The target is the substrate-binding domain of a LysR-type protein from Massilia. The site combines a largely hydrophobic helical face, an exposed strand available for backbone pairing, and loops bearing polar and charged side chains. The starting design is a 63-residue minibinder that lays a helix against that face and a small sheet alongside the strand.

Target sequence: MHVAPFGAPVRFMPVASPAYLAARGTPQTPDDLRQHQCIRMRMQSGKIYRWEFARHGQAFALDVPGALILNQVGLMAEAALAGRGIAYVPDTTVRDHLQEGRLVPLLQDWCQPSSELAMYYPGHRHVPAALRAFIEVLQEVYAPA

Starting binder: MTEQELKNLAEESARRVKERFGVPAIVEKDESDNPATENALFKYLVTLFLSSGGTFPVTVFAR

Predicted complex (target, then binder):
């Protein structure tokens, strides 16, 4: 089986308000998140979204602690703005907040860019013609210009 | 990306691949458990119908 990323690059990052960090300290490593109130996301599957980091090119996922569980990225950003904890959100969701200092990006050395979308399909020695055609069309529909 | 936007992307892609390349395709919500898509927020299964008579599954998902 093969996972192929596509779509625009996006960087997920932990963020928190300056007031939260003043009260609770700034995490220096992903393991430090165990000492924090993390705003977690419940996916439609019912599973809790695991936060993804990388160290020395090695990706890993972390189950973070926290009592507040939400189901939308925008709500998680709003909770972080309110000082309720650390949220893990795409940079594009919080760009203005980061630029104006309302949210502080955390653990940047541990975050790697990814694609907002991906495909998953069986691996083959040669890409079937039907799959190649579908990928071409998918990229055209996705890319507005 | 919202779930509706991902669904629309998959369905429009299925429509166009049939029209332009003659490849029939069916789109359905993917509710399977799979370690490779563990952190997927939304996922849709696209089944492509091959000229050989078989099928080829492609899951499109958001992270």
């Amino acid at each position: 089986m093969h996972v192929a990323p596509f779509g625009a690059p996006v960087r997920f990052m932990p963020v928190a308000s300056p007031a939260y960090l003043a009260a609770r300290g700034t995490p220096q490593t992903p393991d430090d998140l165990r000492q924090h109130q993390c705003i977690r996301m419940r996916m439609q599957s019912g599973k809790i979204y695991r936060w993804e980091f990388a160290r020395h090119g090695q990706a890993f996922a972390l189950d973070v602690p926290g009592a507040l569980i939400l189901n939308q990225v925008g709500l998680m950003a709003e909770a972080a703005l309110a000082g309720r904890g650390i949220a893990y959100v795409p940079d594009t969701t919080v760009r203005d907040h980061l630029q104006e200092g309302r949210l502080v990006p955390l653990l940047q050395d541990w975050c790697q860019p990814s694609s907002e979308l991906a495909m998953y399909y069986p691996g083959h020695r040669h890409v079937p013609a039907a799959l190649r055609a579908f990928i071409e069309v998918l990229q055209e529909v996705y890319a507005p210009a | 990306m919202t779930e509706q936007e991902l669904k629309n992307l998959a369905e429009e892609s299925a429509r166009r691949v049939k029209e332009r390349f003659g490849v029939p395709a069916i789109v359905e919500k993917d509710e399977s458990d799979n370690p490779a898509t563990e952190n997927a927020l939304f996922k849709y299964l696209v089944t492509l119908f091959l000229s050989s008579g078989g099928t080829f599954p492609v899951t499109v998902f958001a992270r």

All structures and outcomes here come from calculation, and none has been measured. Each trial edits the binder and is compared with the incumbent, the best design up to that point.

The first trial, F21R, is predicted to diminish binding sharply. In the binder's helix, Phe21 rests on the target's Ala133 and Val137. With arginine there, the model finds no reliable placement for the binder, suggesting that a flexible, charged side chain is a poor cover for this nonpolar patch.

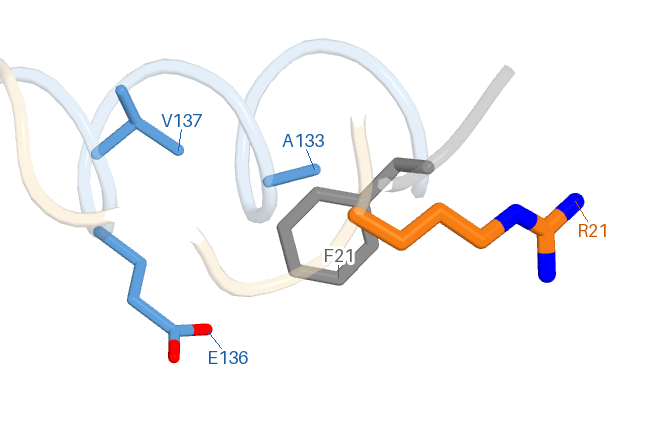
F21R overlaid on the incumbent's pose near target Ala133, Glu136 and Val137, with the old side chain gray, the new one orange and target residues blue. Each close-up shows one of several predicted models, with close polar atoms joined by dashes; the text goes by what most predictions agree on, which may be fewer bonds.

Together, E3I, K29Q, E38W and V46F score far below the incumbent. Binder Glu3 and Lys29 originally hydrogen-bond to target Gln44, binder Glu38 forms a salt bridge with target Arg50, and binder Val46 meets target Phe134. Lost polar partners or added bulk could be responsible, but without a dependable model of the complex we cannot say which.

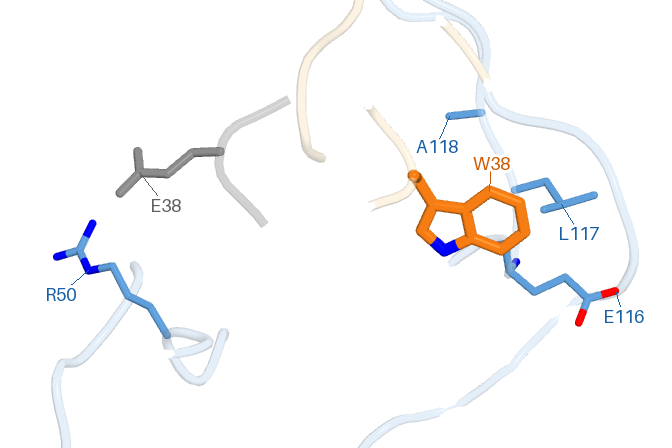
E38W superimposed on the incumbent's pose, with target Arg50, Glu116, Leu117 and Ala118.

F56M scores level with the incumbent and is not kept. Phe56, in the binder's third strand, lies against the target's Tyr121, Pro122, His124, Pro128 and Leu131. Methionine retains all but Tyr121, so a sizeable hydrophobic side chain seems sufficient here, even without a ring.

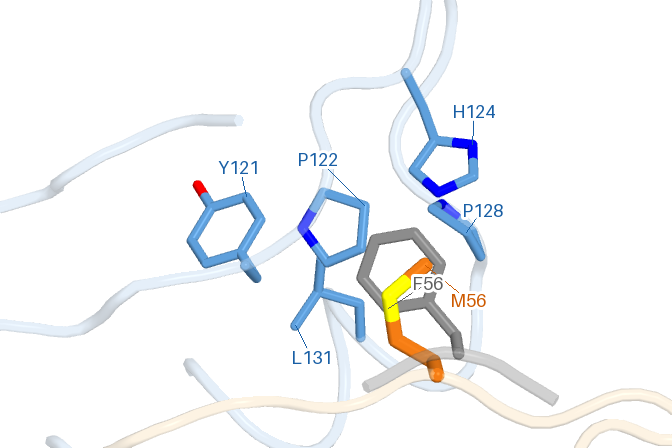
F56M among target Tyr121, Pro122, His124, Pro128 and Leu131.

L41M is predicted to boost binding and becomes the incumbent. Leu41, in the binder's second strand, touches the target's own Met41 and Tyr49. Methionine also reaches target Phe12 and Val73, and its backbone hydrogen-bonds to that of target Gln44. The longer, unbranched chain probably fits this hydrophobic recess better, enough to offset the loss of binder Glu38's salt bridge and the hydrogen bonds from binder Glu3 and Lys29.

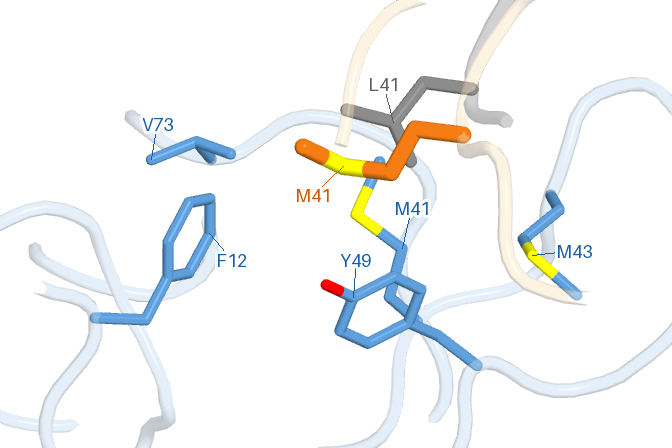
L41M with target Phe12, Met41, Met43, Tyr49 and Val73.

The calculation disfavors A62Y. Near the end of the binder's third strand, Ala62 only grazes target Glu116 and Leu117, whereas tyrosine packs against both. That added contact does not explain the decline.

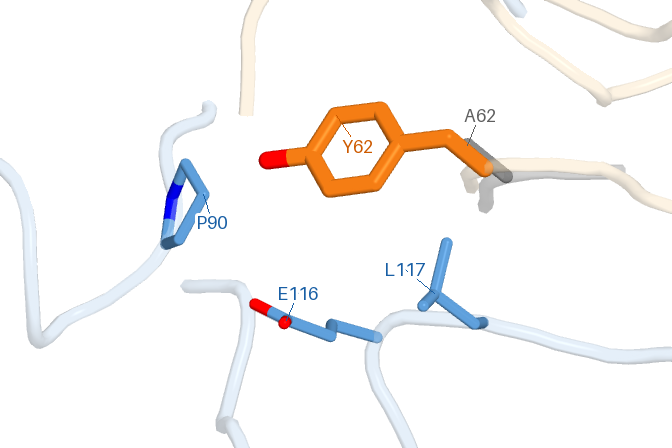
A62Y beside target Pro90, Glu116 and Leu117.

S13A with P57K also scores below the incumbent. In the binder's helix, alanine keeps the serine's contacts with target Phe134 and Leu138. In its third strand, lysine gives up the proline's packing on target Pro122. That is the visible loss, though neither edit is isolated and the cause stays open.

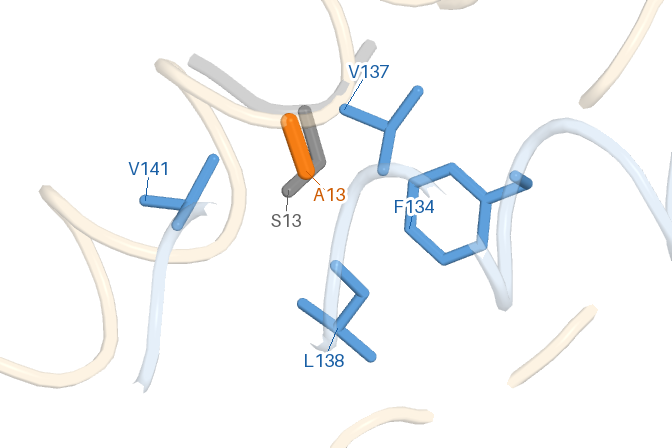
S13A facing target Phe134, Val137, Leu138 and Val141.

Combining M1F, L9F, N34Q and K43I is strongly disfavored by the calculation. In the incumbent, binder Met1 and Leu9 cover hydrophobic surface around target Tyr142, binder Asn34 hydrogen-bonds to target Tyr120, and the backbone of binder Lys43 bonds to target Gln44. The variant has no trustworthy docked arrangement, so crowding by the new rings is only one possibility.

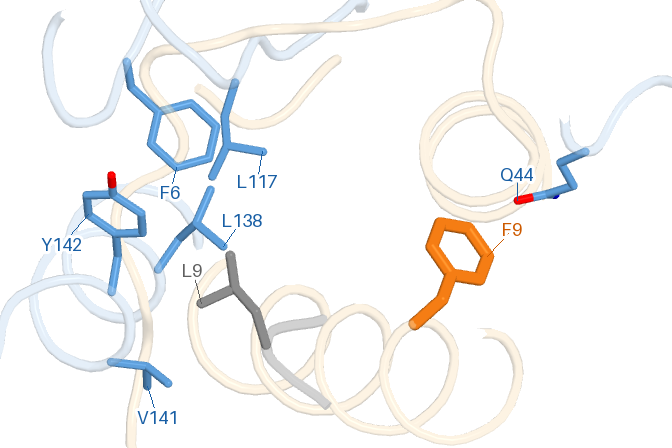
L9F overlaid on the incumbent's pose, with target Phe6, Gln44, Leu117, Leu138, Val141 and Tyr142.

M41P with A62Y is predicted to diminish binding severely. Binder Tyr62 again meets target Glu116 and Leu117. Binder Pro41 touches only target Met43, abandoning the methionine's recess and its backbone bond to target Gln44. Proline is short and has no amide hydrogen, which suits a strand poorly. Since A62Y alone cost less, the proline probably accounts for the extra damage.

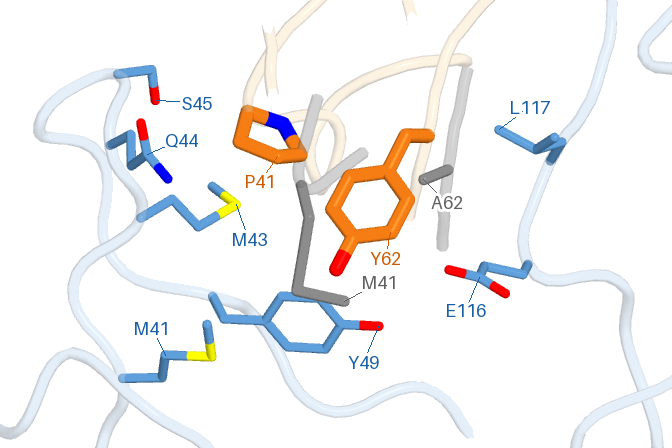
M41P and A62Y with target Met41, Met43, Gln44, Ser45, Tyr49, Glu116 and Leu117.

A40I with P57R leaves predicted binding essentially unchanged, and the incumbent stays. Binder loop position 40 only skims target Met43 with either side chain. Arginine at binder position 57 loses the packing on target Pro122, so that contact looks dispensable, and its loss is a weak explanation for the earlier result with lysine.

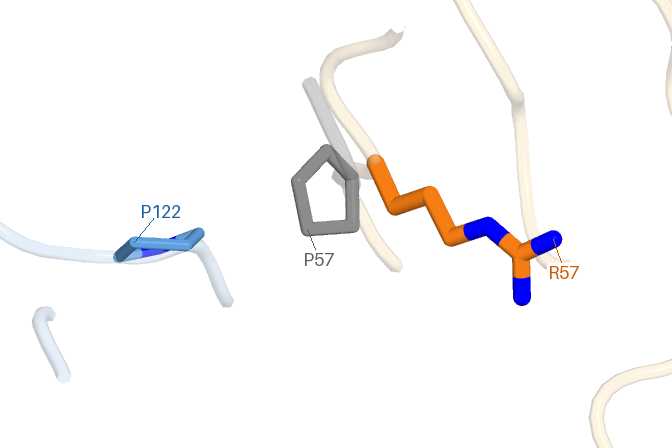
P57R next to target Pro122.

The pair V23L and F56Q scores below the incumbent. In the loop after the binder's helix, leucine loses the valine's hold on target Ala130. Binder Gln56 hydrogen-bonds to target His124 and still touches Leu131, but leaves the target's Tyr121, Pro122 and Pro128. A polar bond may be poor compensation for that hydrophobic cover, though either edit could be to blame.

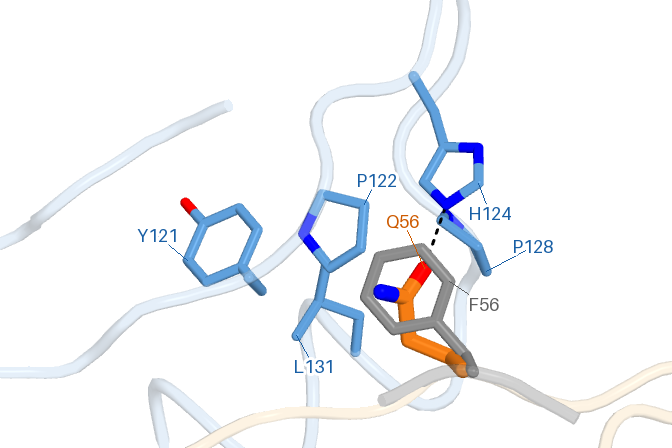
F56Q among target Tyr121, Pro122, His124, Pro128 and Leu131.

L9I is predicted to diminish binding. From the binder's helix, Leu9 spans target Phe6, Leu138, Val141 and Tyr142, while isoleucine keeps only Val141. The side chains are equal in size, so shape is the likely issue: isoleucine branches nearer the backbone and is also less comfortable in a helix.

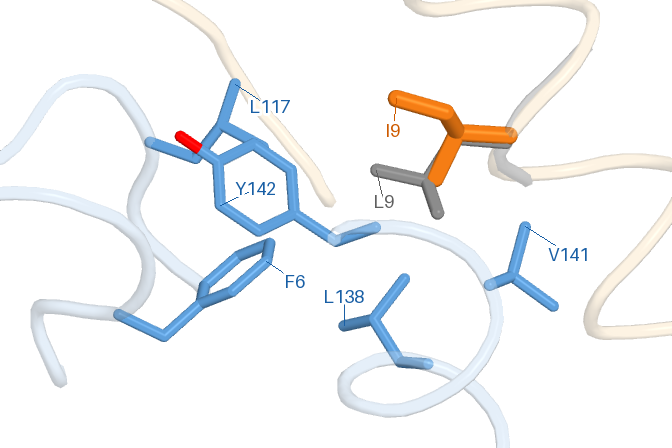
L9I with target Phe6, Leu117, Leu138, Val141 and Tyr142.

The calculation disfavors the set M41L, F42Y, Y44F and F56M. Back at binder position 41, leucine retains target Phe12, Met41 and Tyr49 but loses Val73 and the backbone bond to Gln44. Binder positions 42 and 44 make little target contact before or after, and binder Met56 again lets go of target Tyr121. Given the earlier single edits, undoing L41M is the likeliest cause.

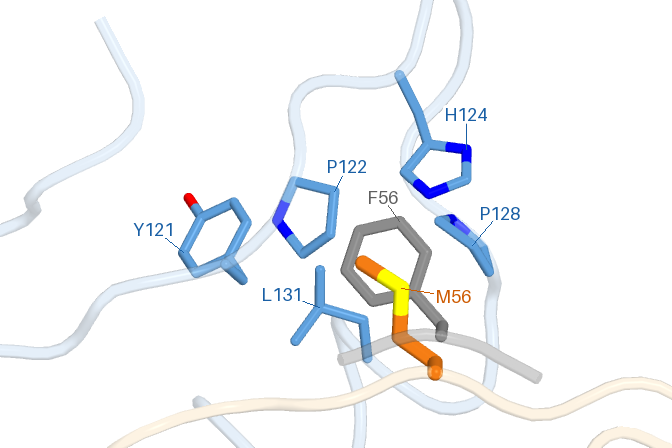
F56M beside target Tyr121, Pro122, His124, Pro128 and Leu131.

A10L, S13A, N34D and F42Y together score above the incumbent, and all are carried forward. In the binder's helix, Leu10 reaches target Leu138 where alanine had no lasting contact, while Ala13 stays on target Phe134 and Leu138. Binder Asp34 preserves the asparagine's hydrogen bond and packing with target Tyr120, and binder Tyr42 settles onto target Met41, which phenylalanine only brushed. Fuller hydrophobic packing is a plausible reason, but no individual edit can take the credit.

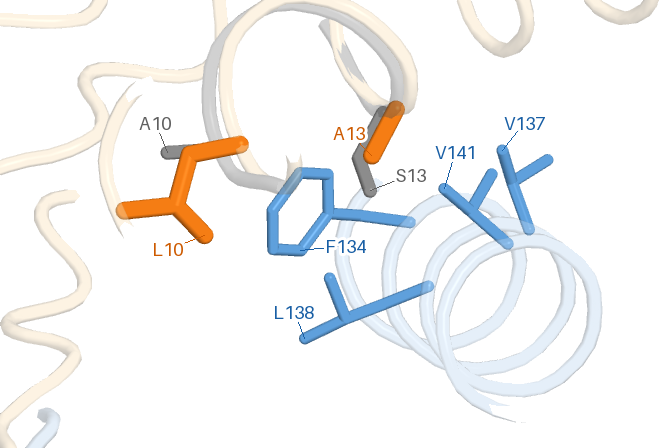
S13A and A10L facing target Phe134, Val137, Leu138 and Val141.

L6F with T59Y scores far below the new incumbent. Phenylalanine at binder helix position 6 touches target Leu117, as leucine did. Binder Tyr59 keeps the threonine's backbone pairing and packing with target Tyr120 and adds target Met1. Nearby, binder Asn39 loses its packing on target Arg50, and binder Val58 leaves target Tyr121. The rings may unsettle their neighbors, but these shifts hardly explain so large a drop.

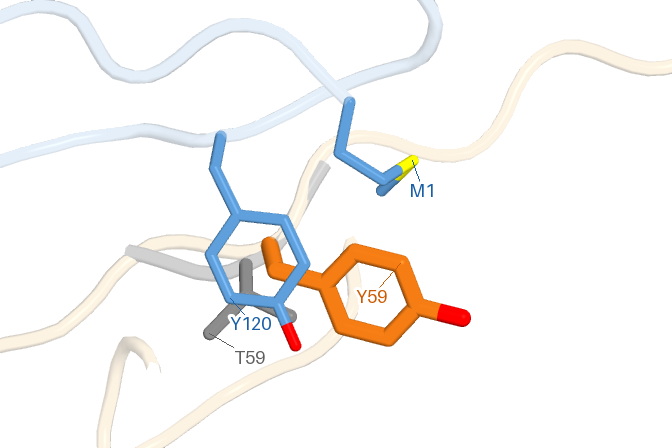
T59Y with target Met1 and Tyr120.

L48Y with F61N is predicted to diminish binding. In the binder's second strand, Tyr48 keeps target Ala130 and Phe134 but misses Leu131, which leucine reached. Binder Asn61 maintains backbone pairing with target Ala118 but loses the phenylalanine's packing on it, and binder Asp34 disengages from target Tyr120. Both edits put polar groups on largely nonpolar surfaces, which may be the cost.

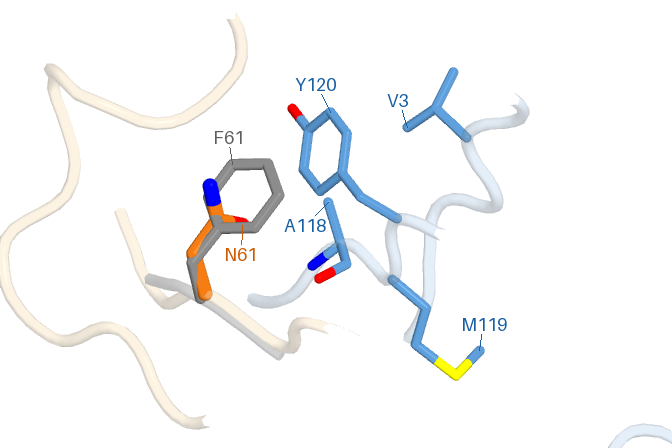
F61N beside target Val3, Ala118, Met119 and Tyr120.

K29Q with A62Y is favored by the calculation, and the pair joins the incumbent. In the binder's first strand, Gln29 packs against target Gln44, which lysine was scarcely touching, and binder Glu3 regains its hydrogen bond there. Binder Tyr62 now reaches target Phe12 as well as Glu116 and Leu117. Because A62Y was disfavored in an earlier background, the gain may come from the glutamine or from a changed setting for the tyrosine.

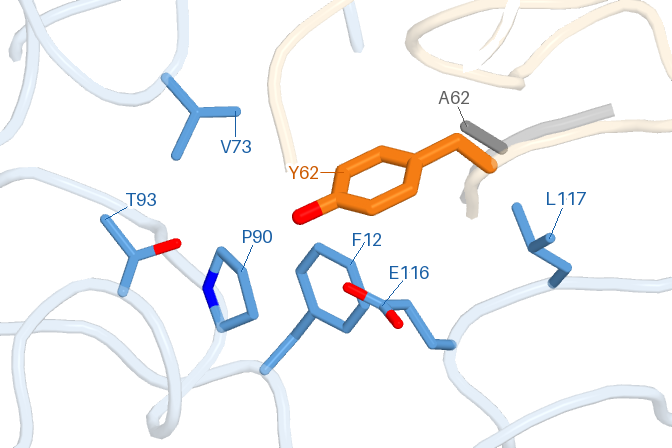
A62Y with target Phe12, Val73, Pro90, Thr93, Glu116 and Leu117.

P57L makes no appreciable difference to predicted binding and is not adopted. Like lysine and arginine at this binder position, leucine gives up the proline's packing on target Pro122, further evidence that the contact contributes little.

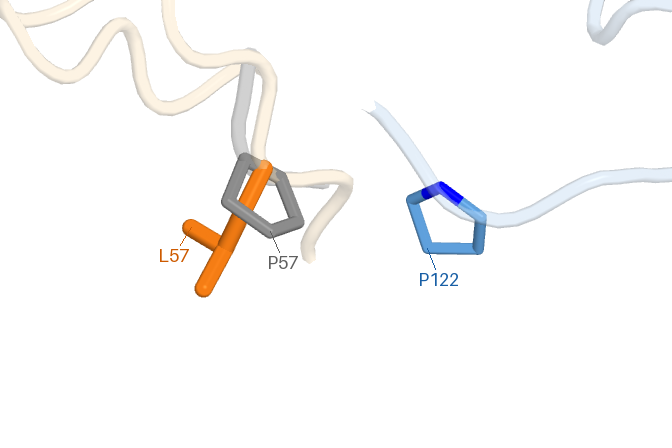
P57L next to target Pro122.

The best design overall carries A10L, S13A, K29Q, N34D, L41M, F42Y and A62Y. It scores far above the starting binder, and its interface is modelled with confidence.

Final binder: MTEQELKNLLEEAARRVKERFGVPAIVEQDESDDPATENAMYKYLVTLFLSSGGTFPVTVFYR

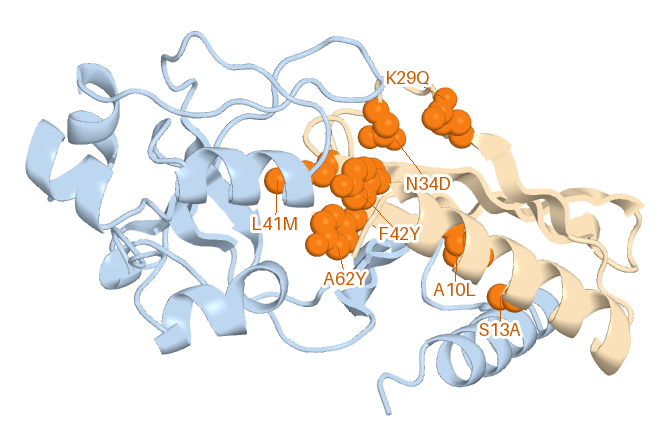
The final complex, with the target pale blue, the binder pale orange and the side chains that differ from the start as orange spheres.

The predictions favor a binder that covers the target's helical face from Ala130 to Tyr142 with well-fitted hydrophobic side chains: leucine at binder position 9, phenylalanine at 21, and probably leucine at 10 and 48. Binder Arg20 borders this patch with salt bridges to target Glu136 and Glu140. Binder positions 59 and 61 pair their backbones with target Tyr120 and Ala118, while binder position 56 takes phenylalanine or methionine against target Pro122, Pro128 and Leu131. The clearest isolated gain is methionine at binder position 41, reaching among target Phe12, Met41, Tyr49 and Val73. Binder Asp34, Glu38 and Asn39 supply polar partners for the target's Tyr120, Lys47, Arg50 and Glu52, though their individual worth is untested. Binder position 57 appears fairly tolerant, and the value of tyrosine at 62 may depend on its surroundings.

The calculations argue against arginine at binder position 21 and isoleucine at 9, and probably against proline at 41. From combined edits alone, they also caution against polar groups at binder positions 48, 56 and 61, and against new rings at 6 and 59.